# Fitting a helical minibinder to a Hymenobacter protein

The surface that the binder covers combines a strand, the helices near it and several short loops, offering a mixture of charged side chains, hydrophobic groups and exposed backbone. It belongs to our target, a phospholipase/carboxylesterase/thioesterase domain-containing protein from Hymenobacter.

Target sequence: MLPYTFVTPRTAHYYSLGEQGPGIQHLWVCLHGHDQPVAALAAQLVNLDTPERLLILPEALSRHARPETSDRSFDALGVWFAPHSVDEDLADVTAYLDGLTDAIRAHCPAGTPVTVLGYGHGAAAAVGWLAENHLVFERLILYAAVLPPEIDRRALFAALPARPIVVVATTTDGRALVQDLLDAGQTARLSYADEGPLTLAALGAGGEASGRRGR

We begin with a 73-residue minibinder that has no reliable placement on the target.

Starting sequence: MRLRYDGDGDTEPDELIAVLLKAVNDGASMSEVKRLANAVEDALERSDFSIEQRRRYFVILFEAFDEAERRQR

Predicted complex (target, then binder):
């Protein structure tokens, strides 16, 4: 059996907390975890939903329902990439998120800073996406990040734009990620979060809440 | 286990590390330890340290956090 590939268009799904428009001062693109419903990530971000902040929650291109015999929910579960097709899957994710982010930014004030947050495997998708250097993000947040060994994270970290990177640690796992980011020449730090919905401070983004803007 | 830090006190991160280590040694809650660790990281972000200097601070912060977690169990 011989393997082949073919690139085809696909309808993607995304959700928002807040509404795009001229009053937006912060744009956040938030990538869910492996098999995580977008609503579950949105629940962790409720404290960030303010009039000046627009959060976009893209759903991964690969979607499935839970088997009927194993659960009573039909919520879509998303997967960013498969282990044996990481390069193709991340290329598709990059094209998707580039196009989506461009479309959203066109309805926000020029120069609106973009924060990217990746949860779990969404952190790996975020790194793969942003390492193509098509978007100059303001800040990258890696929350409970899982970068599986199929991903050459040293190469991706070296390719990232030189912007602040925050690793949100719930255990000691964040140490290795920060060290690898620093080895790649990135400005990286840890932030420690408590249980419950996330705050700007816990995400290393406390400056968005505390200062007068434009001064 | 009792944490020590020999880099006393001519930079803001060094001062905040001393506060963090004292809090851990005194049995502070994990919430307090997290807040203090974030304060150290905020000060490091305001500073223009080399990669090597940042790694040294990370070792100290991780040892403090690990000790605090151990004491909560």
């Amino acid at each position: 059996m011989l393997p082949y590939t073919f690139v085809t268009p696909r309808t993607a799904h995304y959700y928002s907390l807040g509404e795009q428009g001229p009053g937006i001062q912060h744009l956040w693109v938030c990538l869910h975890g492996h098999d995580q419903p977008v609503a579950a990530l949105a629940a962790q971000l409720v404290n960030l939903d303010t009039p000046e902040r627009l959060l976009i929650l893209p759903e991964a291109l690969s979607r499935h329902a839970r088997p009927e015999t194993s659960d009573r929910s039909f919520d879509a579960l998303g997967v960013w990439f498969a282990p044996h097709s990481v390069d193709e899957d991340l290329a598709d994710v990059t094209a998707y998120l580039d196009g989506l982010t461009d479309a959203i930014r066109a309805h926000c004030p020029a120069g609106t800073p973009v924060t990217v947050l990746g949860y779990g495997h969404g952190a790996a998708a975020a790194v793969g996406w942003l390492a193509e250097n098509h978007l100059v993000f303001e800040r990258l947040i890696l929350y409970a990040a899982v970068l599986p060994p199929e991903i050459d994270r040293r190469a991706l970290f070296a390719a990232l734009p030189a912007r602040p990177i925050v690793v949100v640690a719930t255990t000691t796992d964040g140490r290795a990620l920060v060290q690898d980011l620093l080895d790649a020449g990135q400005t990286a730090r840890l932030s420690y979060a408590d249980e419950g919905p996330l705050t700007l401070a816990a995400l290393g983004a406390g400056g968005e809440a505390s200062g007068r803007r434009g001064r | 286990m009792r944490l020590r830090y020999d880099g006393d006190g001519d930079t803001e991160p060094d001062e905040l590390i001393a506060v963090l280590l004292k809090a851990v040694n005194d049995g502070a809650s994990m919430s307090e330890v997290k807040r203090l660790a974030n304060a150290v990281e905020d000060a490091l972000e305001r500073s223009d340290f080399s990669i090597e200097q940042r790694r040294r601070y990370f070792v100290i912060l991780f040892e403090a956090f690990d000790e605090a977690e151990r004491r909560q169990r």

All structures and outcomes here are computed predictions, plausible but untested by experiment. Each round mutates the best design so far, called the template, and is judged against it. Residues numbered up to 73 are the binder's, while all those with three-digit numbers are the target's.

## Round 1: Glu45 to Asp

Glu45 lies in binder helix 2, with no contacts we can yet assign. The predicted call on shortening it to Asp is that binding improves. The binder now settles on the target, and Asp45 forms a salt bridge with target Arg189. The shorter side chain probably holds the same charge in a more useful place. Asp45 enters the template.

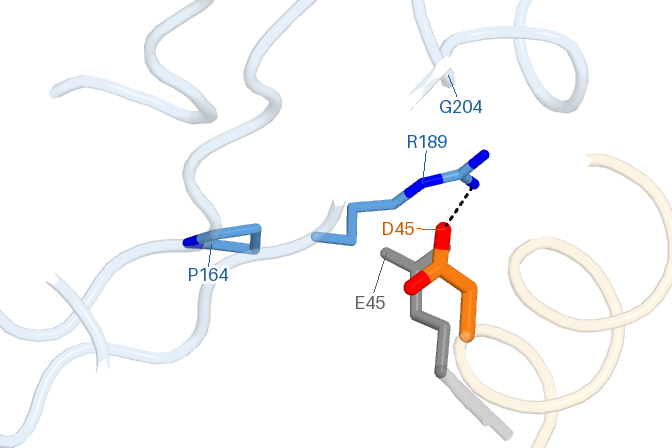
Glu45 to Asp near target Pro164, Arg189 and Gly204, with the old side chain gray, the new one orange and target residues blue. In every panel, a dashed line is a polar contact in that particular model; a bond that most other predictions lack is treated as absent in the text.

## Round 2: Asp42 to Glu

Asp42, a turn earlier in helix 2, also pairs with target Arg189. Between the template and the Glu42 variant, the better predicted binder is the template, by far. The variant cannot be placed reliably. Since the charge is unchanged, the salt bridge may depend on side-chain length. Asp42 stays.

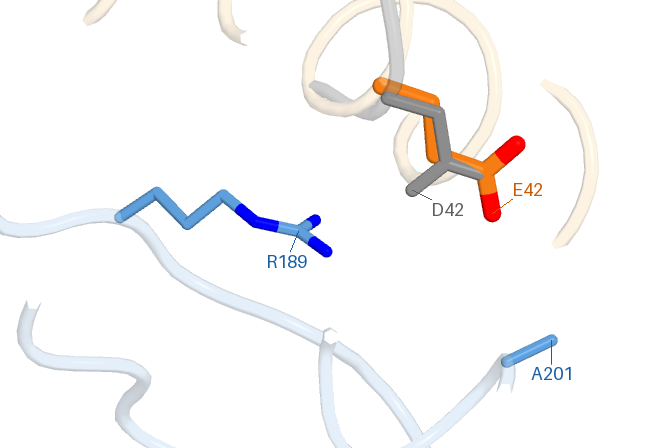
Asp42 to Glu, with target Arg189 and Ala201.

## Round 3: Glu41 to Gly

Glu41 in helix 2 rests against target Arg189. With Gly here, interaction with the target is expected to be strongly favored. The Gly41 backbone hydrogen-bonds to Arg189. Binder Ser31 and Lys34 gain polar contacts with target Asp194, and Lys34 bonds to the Ala193 backbone, although binder Arg55 loses its bond to the Leu182 backbone. Glycine usually costs helix stability, but removing the side chain may let this helix approach more closely. Gly41 is carried forward.

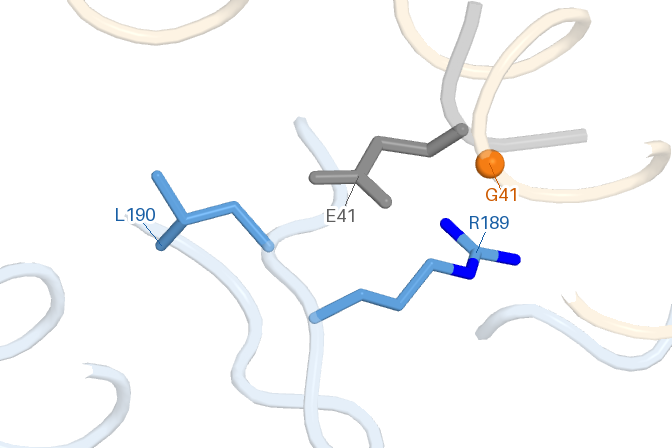
Glu41 to Gly, with target Arg189 and Leu190.

## Round 4: Phe62 to Asn

Phe62 in helix 3 lies against target Arg175. We look at Asn, and the prediction is little change in binding. Asn62 keeps that contact and adds hydrogen bonding to Arg175. Binder Ile51, Arg55 and Phe65 also gain contacts, but Ser31 and Lys34 lose their links to target Ala193 and Asp194. Gains along one helix plausibly cancel losses along the other. The template keeps Phe62.

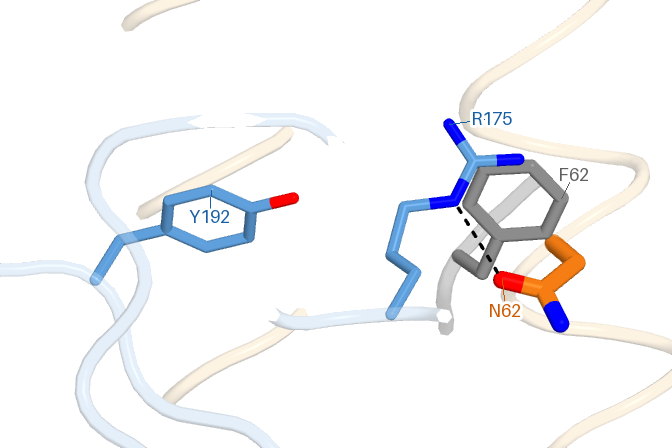
Phe62 to Asn, with target Arg175 and Tyr192.

## Round 5: Leu44 to Met

Leu44 in helix 2 has no consistent contact with the target. Of the template and the Met44 variant, the template is predicted to bind better. Met44 only grazes target Arg189, while binder Phe58 loses its packing against Leu190. Leucine may help hold the binder's helices in position, so that replacing it affects the interface indirectly. Leu44 stays.

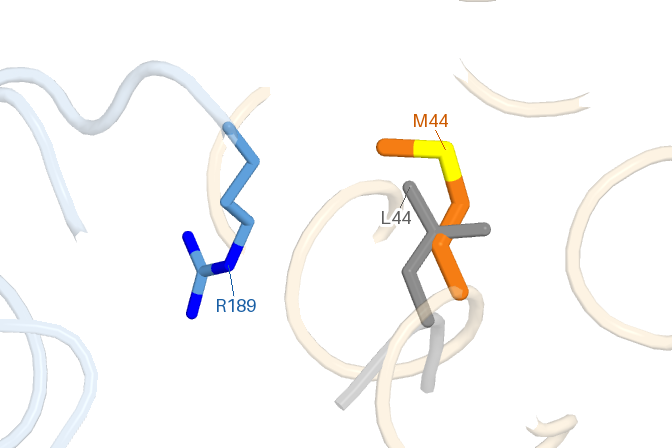
Leu44 to Met, with target Arg189.

## Round 6: Phe65 to Tyr

Phe65 in helix 3 sits against target Tyr192. With a hydroxyl added to its ring, the modelled interaction is essentially unaffected. Tyr65 meets the same partner, and binder Lys34 loses its bond to the Ala193 backbone. The hydroxyl finds no hydrogen bond on the target, which may be why it adds nothing. The mutation is not kept.

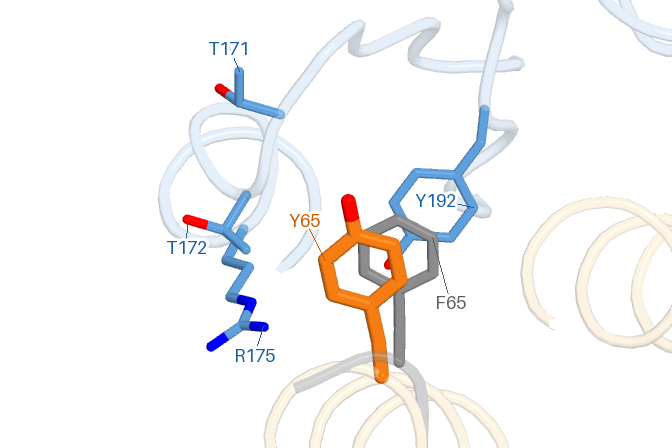
Phe65 to Tyr, with target Thr171, Thr172, Arg175 and Tyr192.

## Round 7: Ala18 to Glu and Gly41 to Glu

Ala18 in helix 1 has no regular target partner, while Gly41 bonds through its backbone to target Arg189. The predicted call for the pair is much weaker binding. Glu18 stays out of steady contact, Glu41 leans on Arg189 without the backbone bond, and binder Ser31 and Lys34 lose hydrogen bonds. This largely reverses round 3, so position 41 is the likelier cause, though Glu18 may contribute. Neither is kept.

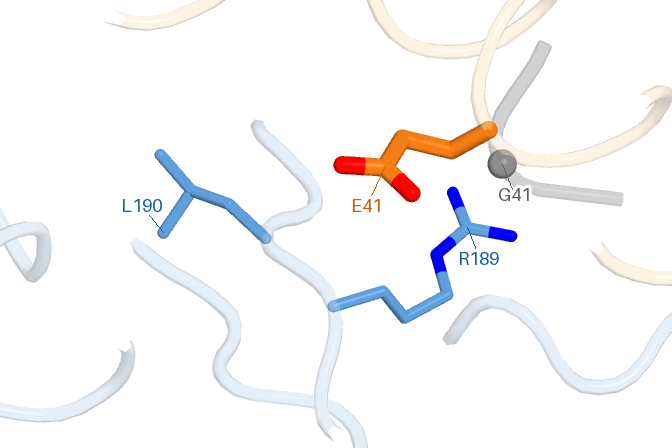
Gly41 to Glu, with target Arg189 and Leu190.

## Round 8: Phe65 to Met and Asp66 to Glu

In helix 3, Phe65 touches target Tyr192 and Asp66 forms a salt bridge with Arg175. Between template and double variant, neither is clearly the better predicted binder. Met65 still meets Tyr192, while Glu66 trades the salt bridge for packing against target Thr172. Binder Lys34, Phe62 and Glu69 gain contacts along target Thr170 to Thr172, which may compensate. The template is unchanged.

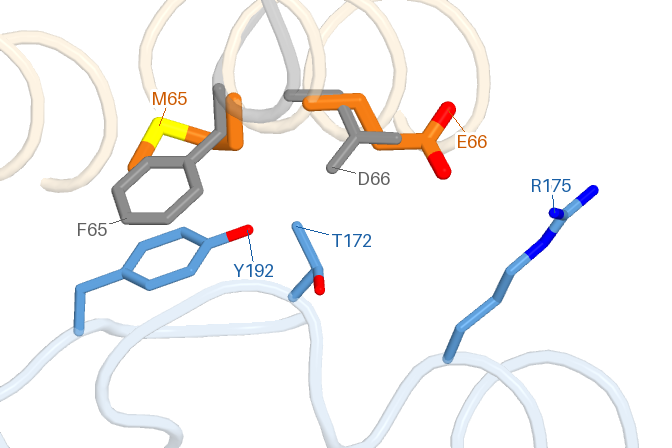
Phe65 to Met and Asp66 to Glu, with target Thr172, Arg175 and Tyr192.

## Round 9: Arg54 to Lys and Leu61 to Phe

Also in helix 3, Arg54 rests on target Thr187 and Leu61 brushes Tyr192. Under these mutations, interaction is predicted to be strongly disfavored. No dependable binding position remains. Lysine may not reproduce arginine's packing, or the phenyl ring may crowd its neighbors, but we cannot separate the two. Both are dropped.

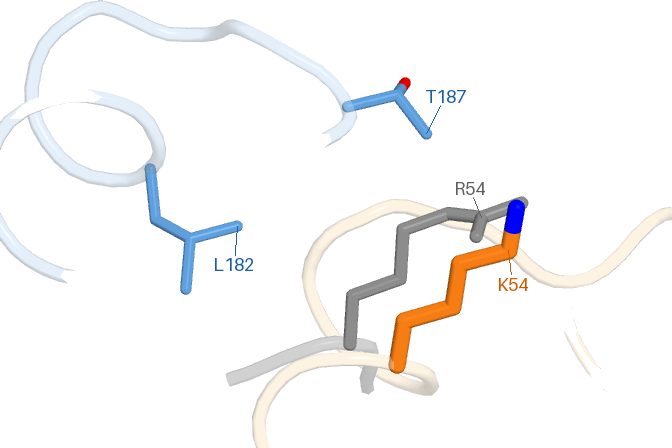
Arg54 to Lys, with target Leu182 and Thr187.

## Round 10: Arg55 to Asn

Arg55 in helix 3 lies along target Leu182 and forms a salt bridge with Asp183. For Asn, the computed verdict is a large loss of binding. Asn55 still touches Leu182, but the salt bridge is gone. The position seems to need arginine's charge, its reach or both. Arg55 stays.

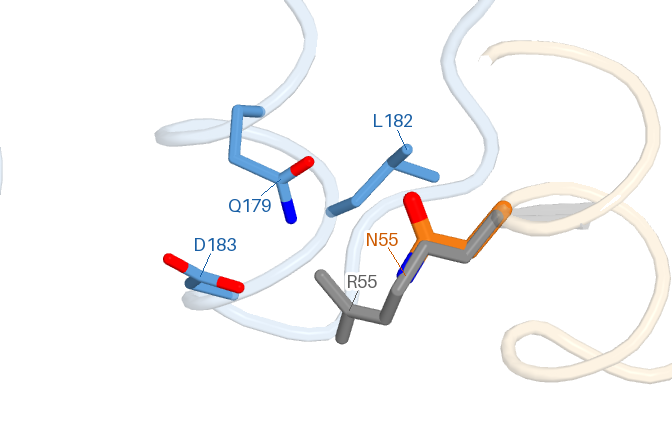
Arg55 to Asn, with target Gln179, Leu182 and Asp183.

## Round 11: Phe58 to Tyr

Phe58 in helix 3 nestles among target Arg175, Val178, Leu182 and Leu190. Set beside the Tyr58 variant, the template is the far better predicted binder. Tyr58 instead lies against Arg189 and hydrogen-bonds to the Leu190 backbone, while binder Lys34 and Gly41 lose hydrogen bonds. The mostly hydrophobic patch probably suits the hydroxyl poorly, so the new bond comes at the expense of packing. We retain Phe58.

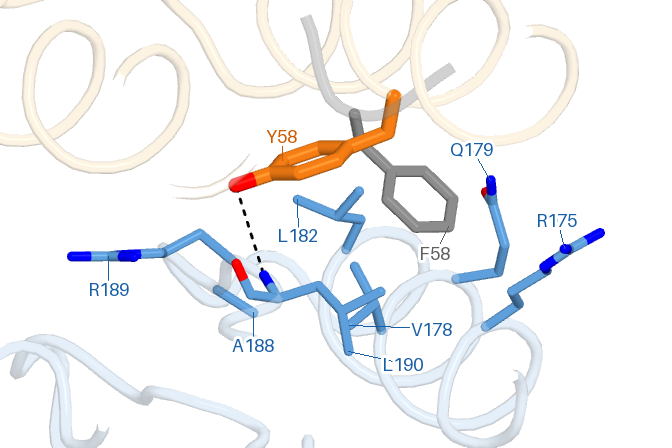
Phe58 to Tyr, with target Arg175, Val178, Leu182, Arg189 and Leu190.

## Round 12: Asn38 to Met and Phe62 to Leu

Asn38 in helix 2 hydrogen-bonds to target Ser191 and the backbone of Tyr192, against which it also packs. Phe62 touches Arg175. With both replaced, interaction is expected to be heavily disfavored, and the binder's placement becomes uncertain. Methionine cannot supply the amide's hydrogen bonds, a plausible cause, although the smaller Leu62 may matter too. Neither is kept.

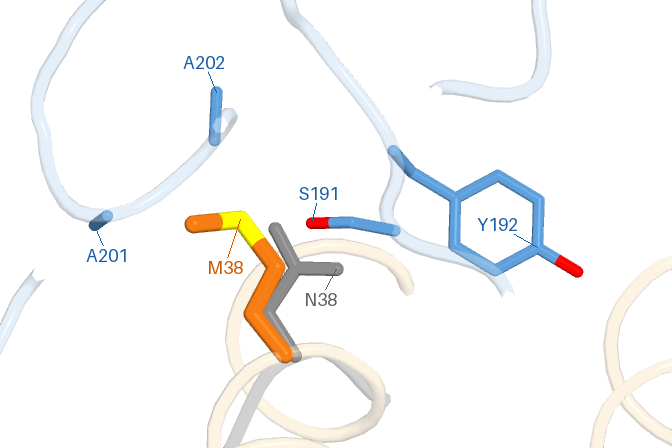
Asn38 to Met laid onto the template's pose, with target Ser191, Tyr192, Ala201 and Ala202.

## Round 13: Phe65 to Gln and Asp66 to Val

We return to Phe65, against target Tyr192, and Asp66, paired with Arg175. The predicted call on Gln and Val together is enhanced binding, and the binder shifts on the surface. Gln65 hydrogen-bonds to Tyr192 and the Leu190 backbone while packing against both residues, and Val66 rests on Arg175.

Binder Asp45 now reaches target Gly204, and Arg46 reaches Gly206 and Gly207, whereas Ser31, Lys34 and Gly41 give up hydrogen bonds gained in round 3. An amide that engages the target strand may favor this arrangement, but the gain belongs to the pair. Both mutations enter the template.

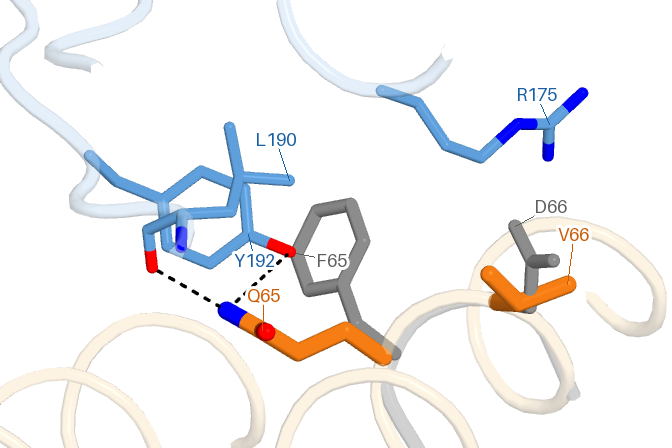
Phe65 to Gln and Asp66 to Val, with the old binder laid onto the new pose beside target Arg175, Leu190 and Tyr192.

## Round 14: Gln65 to Ile

This mutation replaces only Gln65, the partner of target Leu190 and Tyr192. Of the two designs, the better predicted binder is the template. Ile65 packs against Thr171 and Tyr192 without hydrogen bonding. The binder moves again, with Ser31 and Lys34 gaining bonds as Asp45 and Arg46 leave the target glycines. This suggests that the Gln65 amide helps hold the template's pose. Gln65 stays.

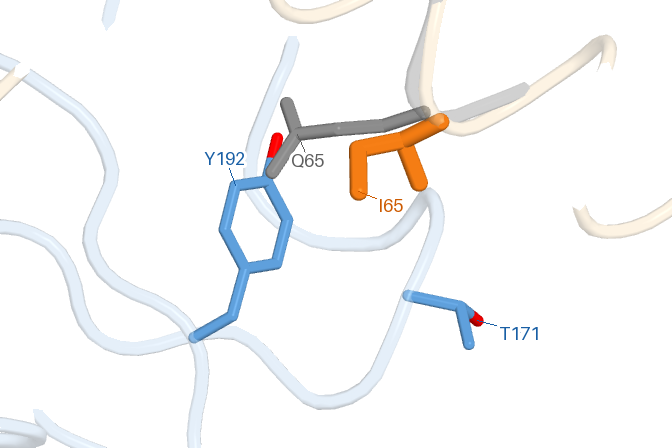
Gln65 to Ile, with the old binder laid onto the new pose beside target Thr171 and Tyr192.

## Round 15: Arg55 to Leu

In the current pose, Arg55 hydrogen-bonds to the backbone of target Leu182, Gly185 and Gln186, and packs along Gly185 to Thr187. With Leu here, the modelled interaction is strongly disfavored. The variant finds no trustworthy position. As in round 10, a shorter, neutral residue apparently cannot replace a long, charged hydrogen-bond donor. We keep Arg55.

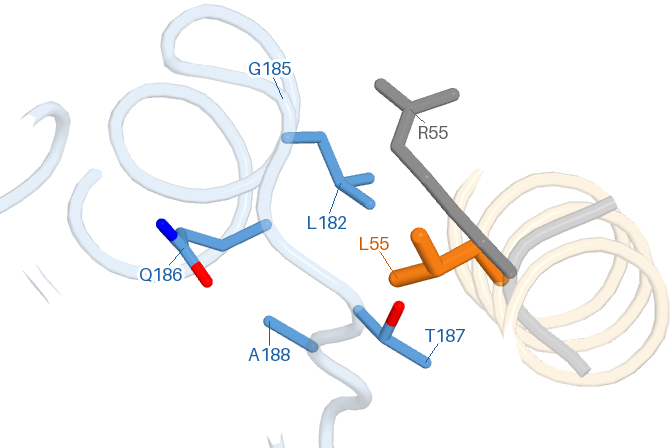
Arg55 to Leu laid onto the template's pose, with target Leu182, Gly185, Gln186 and Thr187.

## Round 16: Asn38 to Ile and Gln65 to Arg

Both binder amides bond to the target strand's backbone, Asn38 at Tyr192 and Gln65 at Leu190. The prediction for replacing them is sharply reduced binding, with no reliable complex. The Ile side chain cannot hydrogen-bond, and Arg may be too long or be repelled by nearby target arginines. Either could be responsible, and both are discarded.

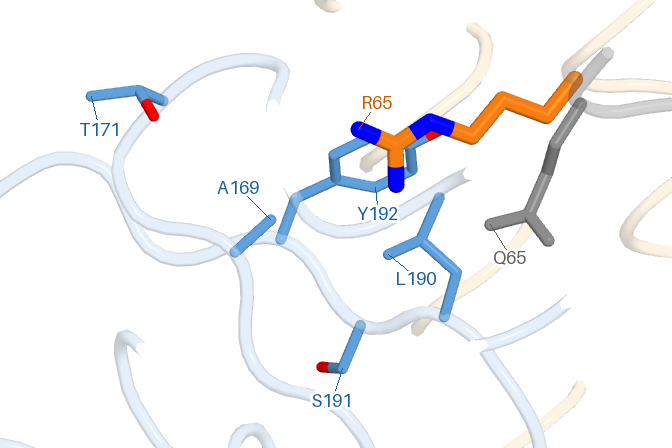
Gln65 to Arg laid onto the template's pose, with target Thr171, Leu190, Ser191 and Tyr192.

## Round 17: Ile51 to Leu and Glu69 to Ala

Early in helix 3, Ile51 fits against target Ala162, Arg163, Pro164 and Thr187, bonding to the last through its own backbone. Near the other end, Glu69 forms a salt bridge with target Arg175 and a hydrogen bond with Tyr192. Of template and variant, the template is predicted to bind far better. The variant's position is unresolved. Alanine cannot make those polar contacts and leucine may fit the loop less well, but their shares are unknown. Neither is kept.

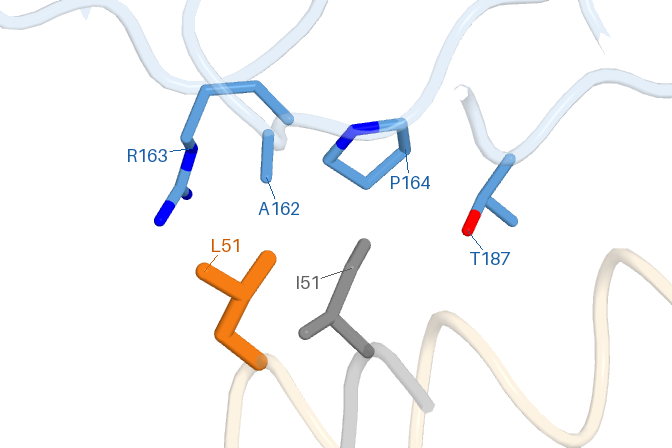
Ile51 to Leu, with target Ala162, Arg163, Pro164 and Thr187.

## Round 18: Ala37 to Leu

Ala37 in helix 2 touches target Tyr192. Under the Leu37 variant, interaction is expected to be greatly disfavored. Leu37 still meets Tyr192, but the binder shifts: Gly41, Asp42 and Asp45 gain contacts with Arg189, while those with target Gly204, Gly206 and Gly207 disappear. The extra bulk probably pushes the helix out of its preferred position. Ala37 stays.

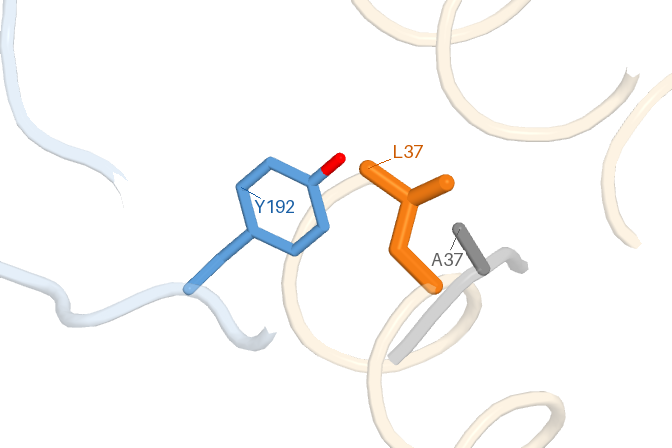
Ala37 to Leu, with target Tyr192.

## The resulting design

The best design overall is the template from round 13, carrying Glu41 to Gly, Glu45 to Asp, Phe65 to Gln and Asp66 to Val. It is predicted to bind far better than the start, through a confidently modelled interface.

Final sequence: MRLRYDGDGDTEPDELIAVLLKAVNDGASMSEVKRLANAVGDALDRSDFSIEQRRRYFVILFEAQVEAERRQR

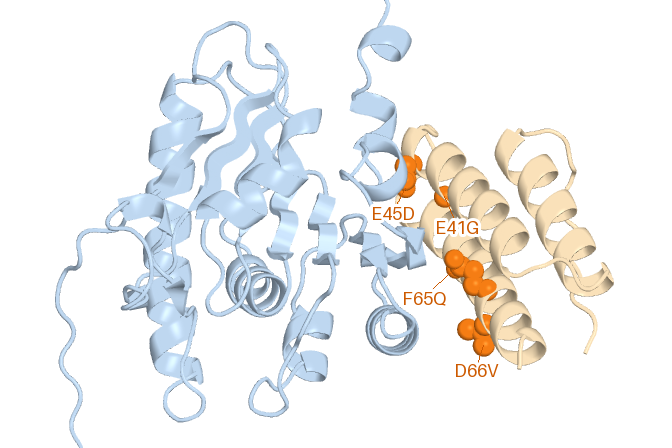
The whole final complex, with the target pale blue, the binder pale orange and side chains that differ from the start as orange spheres.

## What this target wants from a binder

The predictions favor two helices covering the target strand from Thr187 to Tyr192. On binder helix 2, they favor small residues at 37 and 41, and Asp over Glu at 42 and 45, near target Arg189. Asn38 bonds to the strand's backbone, though it is only ever replaced alongside another residue.

On helix 3, they favor Arg55 reaching the target backbone from Leu182 to Gln186, Phe58 lying against the strand, and Gln65, accompanied by Val66, bonding to target Leu190 and Tyr192. Hydrophobic Ile51 and acidic Glu69 hold the ends of this helix to the target, but their separate importance is untested. Position 62 tolerates Asn, at least in the earlier pose.

The predictions argue against added bulk at 37 or 41, Met in place of Leu44, a shorter neutral residue at 55 and a ring hydroxyl at 58. On this surface, even a single added methylene or hydroxyl can cost much of the predicted binding.